Side-chain changes in a nanobody directed at a Pseudovibrio DUF3168 domain

The site on this DUF3168 domain-containing protein, from an unclassified Pseudovibrio, posed a problem of mixed chemistry. Its strands exposed aliphatic and aromatic side chains among charged ones, and its loops were rich in aspartate, so a binder had to cover nonpolar surface without stranding a charge. All structures and binding outcomes described here were computed by a model that assessed predicted interfaces, and none was measured.

Target sequence: MTGYAVDLQRRLFNALIDAGSAAKSVIDHPSSDVKDDQYPFIVIGEWQTIPNDVTGAHGSYEYVDVHIWSRAHGQSETKEIIAKIYGNLHDADFAVEGLSSCFSFIESTRVMSDPDGNTRHGVITVKFHCRKA

Starting nanobody (VHH) sequence: QVQLQESGGGLVQPGGSLRLSCAASGSLSRFTDVGWYRQAPGKQRELVAAILAGSVTKYADSVKGRFTISRDNAKNTVYLQMNSLKPEDTAVYYCTALLLSVEKYYWGQGTQVTVSS

Predicted structure:
Amino acid sequence: MTGYAVDLQRRLFNALIDAGSAAKSVIDHPSSDVKDDQYPFIVIGEWQTIPNDVTGAHGSYEYVDVHIWSRAHGQSETKEIIAKIYGNLHDADFAVEGLSSCFSFIESTRVMSDPDGNTRHGVITVKFHCRKA
Amino acid sequence: QVQLQESGGGLVQPGGSLRLSCAASGSLSRFTDVGWYRQAPGKQRELVAAILAGSVTKYADSVKGRFTISRDNAKNTVYLQMNSLKPEDTAVYYCTALLLSVEKYYWGQGTQVTVSS
């Protein structure tokens, strides 16, 4: 676990609040019980850290899946939320306190339907390249 | 190959309890979402409970406070504890799990729960 993981997650949470204004909530806590009136909502999923140290500097690649659930008809609401997140996070300077650099990239996006047929599930895989000199 | 197998269903009186188990043939930790759906005769399949994105729970309003979903990755098993059962809970209960890397839901064959009035 990198020493900046909490700061990175907090910065991502704030970015999703700003970018995901069409979503009613962003959830980053375990064991939250989601209410039916919270759609559309965003969940920050699990993180994966791959160390990427070089001589004289610590670094990492940080991956996270950001999940979107929507009950609007069709995929347009989900795609609009994805597009706003994409516009803010793809190929972006993602300043985080305590890091000398952090850049964010969108690795992939996808939309599927939940088995009930009434809920769209969007997923955005975000990659961060973090350096701490 | 991923296989899911439910167990623990049966006949129970109203007010009773059952615990459903769903055994996964592979590592349960690979699945982003796990959950339970149910289908009564003549009705649409509906979500009962899920653990979403590895951490966030969702319950149908009709089961809140009575049902609890949990997972044990060491045993590769998803559970549904069902308390205060009502005749309206009578259905076939299906375990499901999402393998996000291939965008596919895997399903068990179902277990019957019957709550006799």

Residues were numbered sequentially along each chain, without an antibody numbering scheme. Each design was built from and compared with the reference, meaning the best design up to that point, initially the starting nanobody. All changes were made in the binder.

S55T+L98F was flagged for a possible loss of affinity. In CDR2, S55 had rested on target P30, whereas threonine only grazed P30, S31 and V43. In CDR3, F98 kept the leucine's contact with target M112 and also reached H121. Neither change could be assigned the loss on its own.

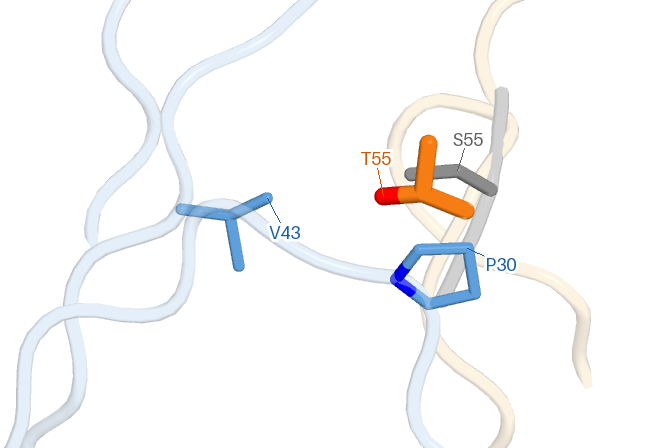
S55T near target P30 and V43, with the old side chain in gray, the new one in orange and target residues in blue. In every panel, a dashed line is a polar contact in that particular model; the text follows the consensus of the predictions, so the two can differ.

Introduced into the reference, T57P was a large setback for predicted binding. T57 in CDR2 had formed a backbone-to-backbone hydrogen bond with target V34, and the variant could not be placed reliably on the target. Proline lacks an amide hydrogen and restricts the backbone, either of which could have disrupted this pairing.

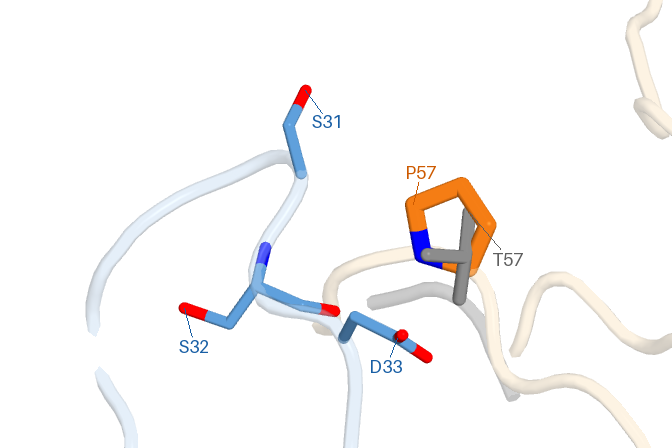
T57P laid onto the earlier design's pose, with target S31, S32 and D33.

As a variant of the reference, L98I was predicted to be a much weaker binder. L98 had packed against target M112, but with isoleucine no dependable binding mode emerged. Because the two residues are isomers, the result suggested a need for a particular shape, with branching next to the backbone poorly accommodated.

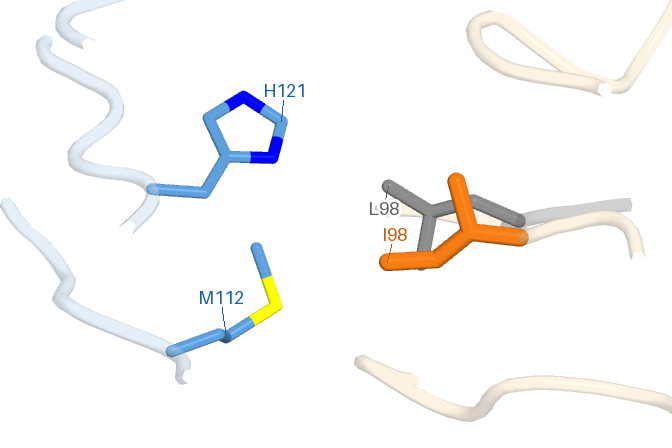
L98I with target M112 and H121.

The L100A variant was the weaker binder in the model. L100 in CDR3 had covered M112 and V123 on the target's strands. Alanine made only a backbone hydrogen bond to target R110, and binder K58 lost contact with target Y39. The hydrogen bond apparently did not repay the lost nonpolar packing.

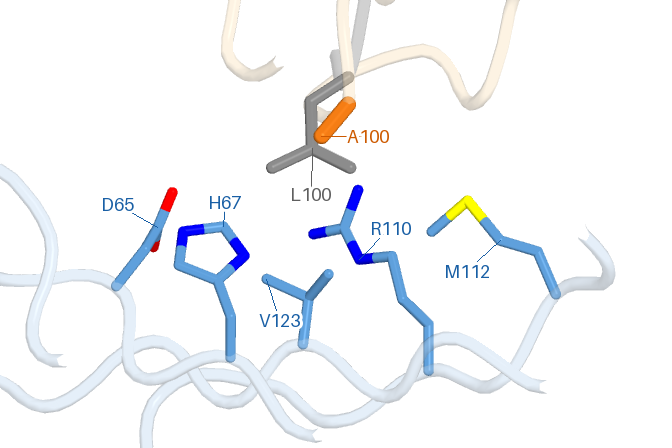
L100A with target D65, H67, R110, M112 and V123.

A possible affinity loss was indicated for E103W. E103 in CDR3 had lain against target R110 and M112, and tryptophan kept both and added V123. Binder Y105 gained contact with M112, but binder L100 lost it, and K58 left target Y39. The indole may have crowded the leucine, and it also removed a negative charge from beside an arginine.

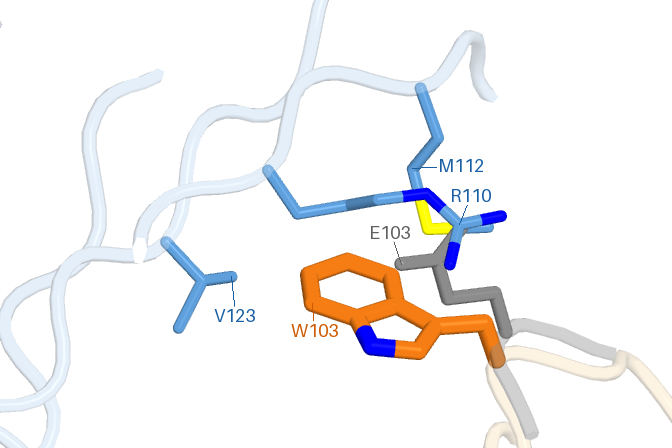
E103W with target R110, M112 and V123.

L100Y set predicted binding back sharply. The leucine's packing on target M112 and V123 gave way to a complex that could not be modelled with confidence. Taken with the alanine result, this suggested a space that needed filling but did not suit a long, rigid phenol.

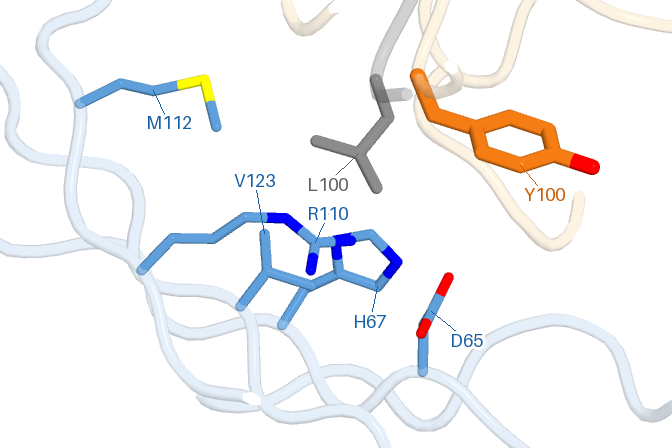
L100Y laid onto the earlier design's pose, with target D65, H67, R110, M112 and V123.

L52V+Y105H was expected to bind far more weakly than the reference. L52 in CDR2 had packed on target W69, while Y105 in CDR3 had hydrogen-bonded to target D114 and lain against D114 and P115. Both replacements were shorter and might have fallen short of these partners, but the variant's placement was uncertain and their effects could not be separated.

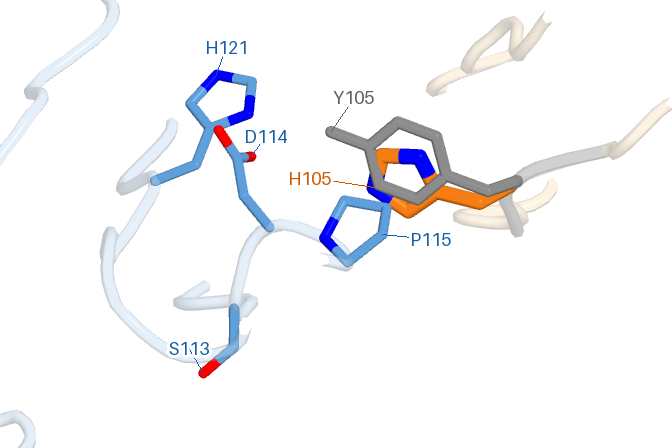
Y105H with target S113, D114, P115 and H121.

Of D33W and the reference, the variant was the stronger predicted binder, and it became the new reference. Binder D33 in CDR1 had only brushed target W69 and H121. Tryptophan likewise just brushed W69, and binder A53 lost its packing on target V43, so the contacts did not explain the gain. Removing a carboxylate near an acidic target loop may have helped.

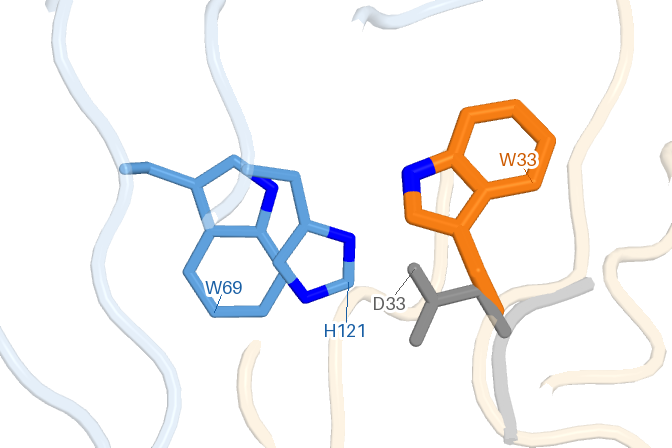
Binder D33W with target W69 and H121.

S55G was marked as a possible loss of affinity. Serine had packed on target P30, whereas glycine made only glancing contact with P30 and S31, although binder V56 gained contact with target V34. Losing the side chain probably left the proline less well covered and made CDR2 more flexible.

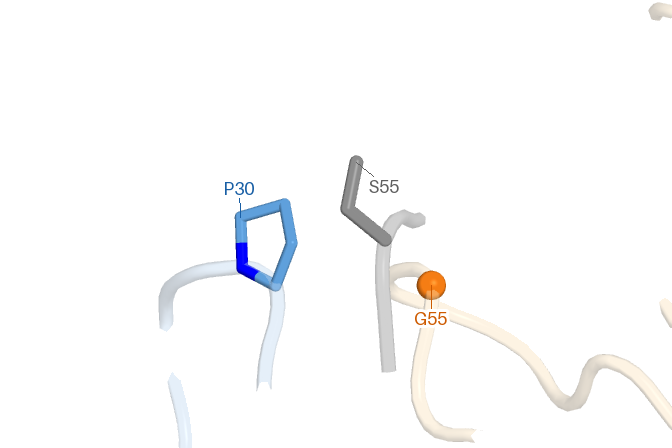
S55G with target P30.

Placed in the same reference, S55Y improved predicted binding and was carried forward. Where serine had packed on target P30 alone, tyrosine lay against D28, H29, P30 and V43 and hydrogen-bonded to the backbone of I27 and I44. Binder A53 also regained target V43. The ring appeared to fill space that smaller residues left open, while its hydroxyl could reach backbone polar groups beyond.

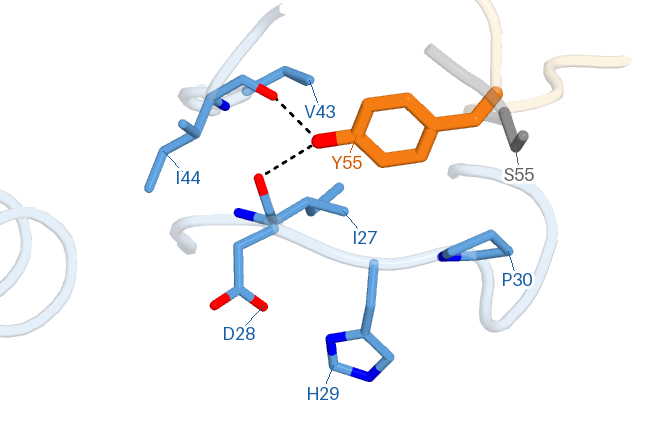
S55Y with target I27, D28, H29, P30, V43 and I44.

As a variant of this updated reference, L100A was predicted to bind more weakly. Here the leucine had packed on target R110 as well as M112 and V123. Alanine again offered only a backbone hydrogen bond to R110, and binder V56 lost target I27. The value of the leucine thus seemed to hold in both backgrounds.

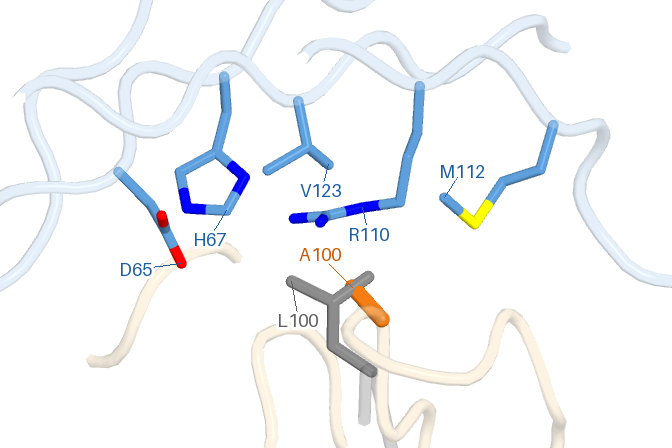
L100A in the updated reference, with target D65, H67, R110, M112 and V123.

The L100E variant was by far the weaker binder in the model. Glutamate gave up the packing on target R110, M112 and V123 for a backbone hydrogen bond to R110, and its carboxylate sat near target D65. Charge repulsion probably compounded the loss of nonpolar contact, and new packing of binder W33 on target W69 did not compensate.

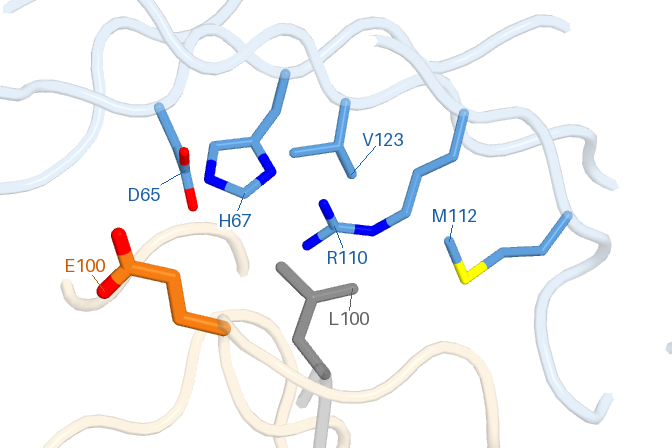
L100E with target D65, H67, R110, M112 and V123.

Y59F was flagged for a possible large loss of affinity. Y59 in CDR2 had packed on target D33, but phenylalanine held no consistent contact. Binder L52 moved from target F41 to V43 and H67, A53 lost V43, and Y55 lost its hydrogen bond to target I27, while W33 gained W69. The missing hydroxyl may have helped seat CDR2 against the acidic loop, although no hydrogen bond from it had been identified.

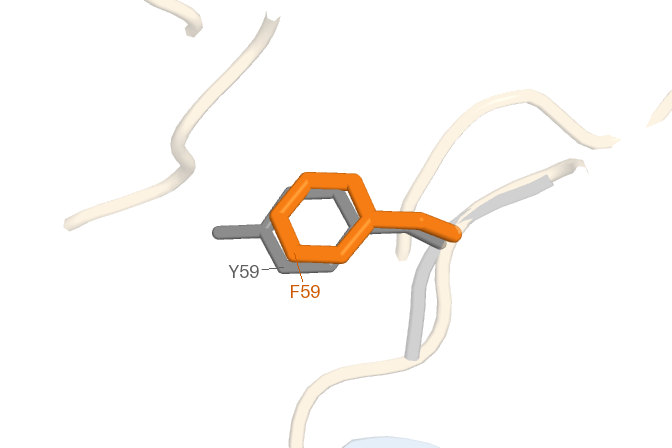
Y59F, with the old binder laid onto the new pose and no target residue close enough to be drawn.

T32L+L98F proved a severe setback for modelled binding. T32 in CDR1 had packed on target H67, and L98 on target M112, but the variant had no credible placement. Both changes added bulk against the strands, so crowding was plausible. L98F had now appeared in two weaker designs without being tested alone.

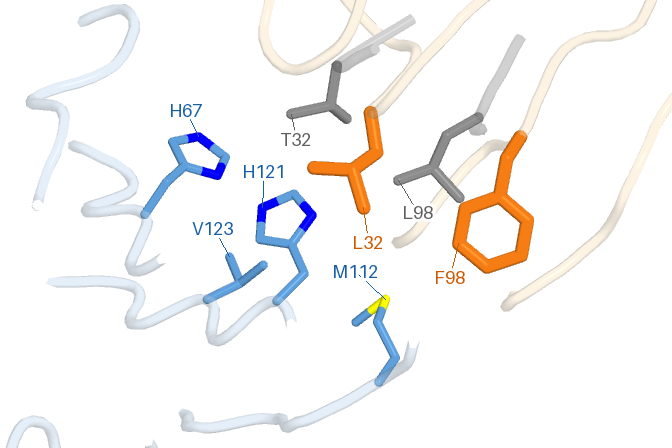
T32L+L98F with target H67, M112, H121 and V123.

W33N+T57R was predicted to bind more strongly and replaced the reference. R57 kept the backbone hydrogen bond with target V34 and added packing and a salt bridge with target D33. Binder N33, like the tryptophan, stayed at the margin, skimming target W69 and H121. Binder T32 lost target H67, and Y105 lost its packing on target D114 but kept the hydrogen bond. The salt bridge was a plausible source of the gain, though neither change was isolated.

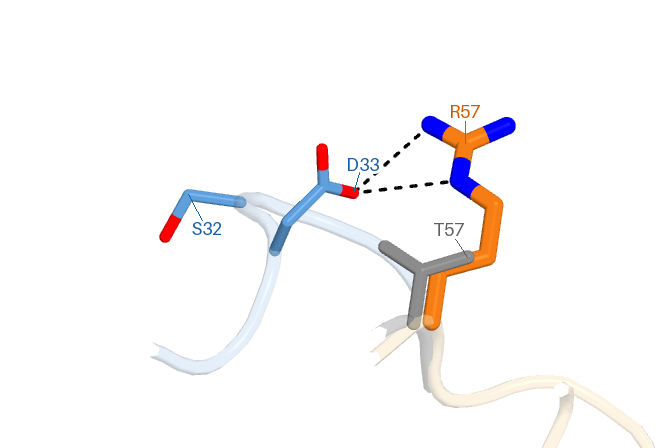
T57R with target S32 and D33.

The Y105R variant was much the weaker predicted binder. Tyrosine had hydrogen-bonded to target D114 and packed on P115. Arginine did not pair with D114, and instead formed a salt bridge with target D91 and packed on target F103, both outside the original site. Binder A53 lost target H67, L98 lost M112, and the R57 salt bridge broke. The nanobody appeared to have shifted, suggesting that a positive charge could not replace the ring on the proline.

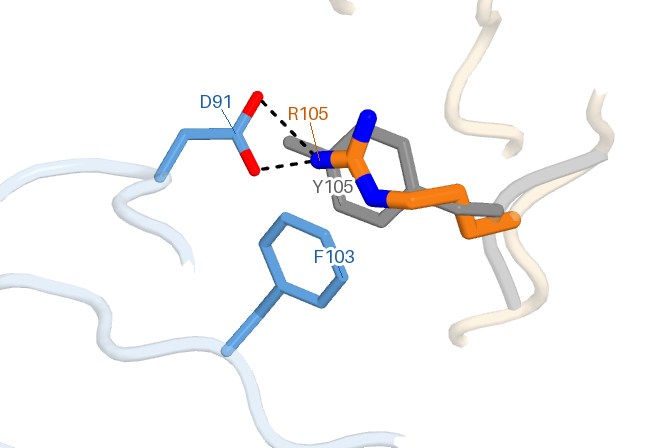
Y105R, with the old binder laid onto the new pose, beside target D91 and F103.

A possible steep drop in affinity was indicated for L98I+Y105I. I98 touched target P115 in place of M112, and I105 kept P115 but could not hydrogen-bond to target D114. Binder L100 and E103 also lost M112, suggesting that CDR3 had slid off the methionine. L98I alone had been strongly unfavorable in the starting design, so the share due to Y105I was unclear.

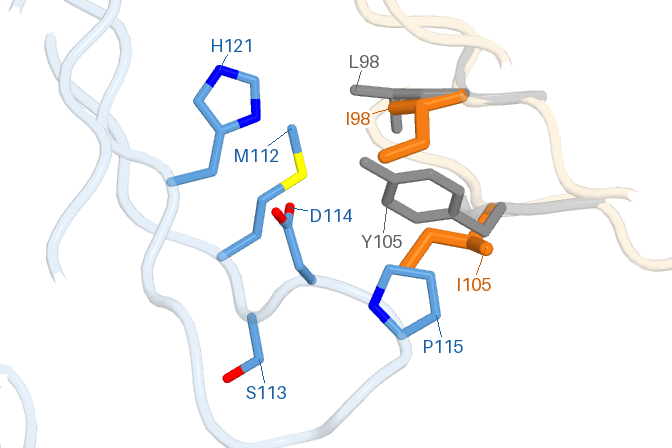
L98I+Y105I with target M112, S113, D114, P115 and H121.

Introduced into the reference, N33R was a major setback for predicted binding. Asparagine had scarcely reached target W69 and H121, whereas arginine packed on target D114 and formed a salt bridge with it. Binder L100 gained target R110, but E103 lost it, and A53 lost target H67. The ion pair may have come at the cost of a poorer fit against the strands.

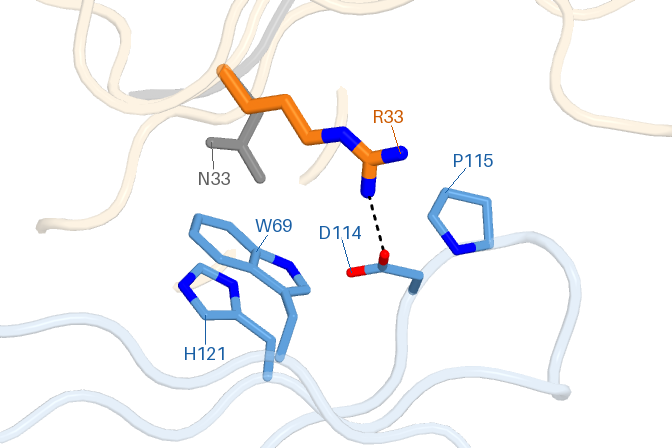
N33R with target W69, D114, P115 and H121.

The best design overall carried D33N+S55Y+T57R relative to the start. It was predicted to bind far more strongly than the starting nanobody, and its interface was modelled with confidence.

Final sequence: QVQLQESGGGLVQPGGSLRLSCAASGSLSRFTNVGWYRQAPGKQRELVAAILAGYVRKYADSVKGRFTISRDNAKNTVYLQMNSLKPEDTAVYYCTALLLSVEKYYWGQGTQVTVSS

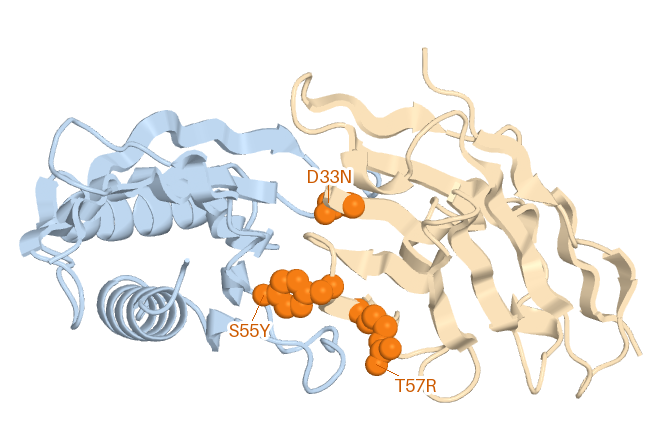
The whole final complex, with the target in pale blue, the binder in pale orange and side chains that differ from the start as orange spheres.

The predictions favored a binder that held this target mainly through CDR2 and CDR3. In CDR2, they favored tyrosine at 55 to cover target D28 to P30 and bond to nearby backbone, and tyrosine at 59 against target D33. Position 57 suited a residue that preserved the backbone bond to target V34, with arginine also pairing with D33. Binder L52, A53 and V56 supplied nonpolar contact with target W69, H67, V43 and I27, and K58 paired with target D36, although these positions were not tested individually.

In CDR3, the predictions favored leucines at 98 and 100 over target M112 and V123, glutamate at 103 beside target R110, and tyrosine at 105 for target D114 and P115. Framework Y37 and W107 also packed on that proline. At the peripheral binder position 33, uncharged residues fared best. The predictions disfavored glycine at 55, proline at 57, loss of the hydroxyl at 59, isoleucine at 98, a small, aromatic or acidic residue at 100, tryptophan at 103, and arginine at 33 or 105. An added salt bridge accompanied a predicted gain only where the surrounding packing was largely preserved.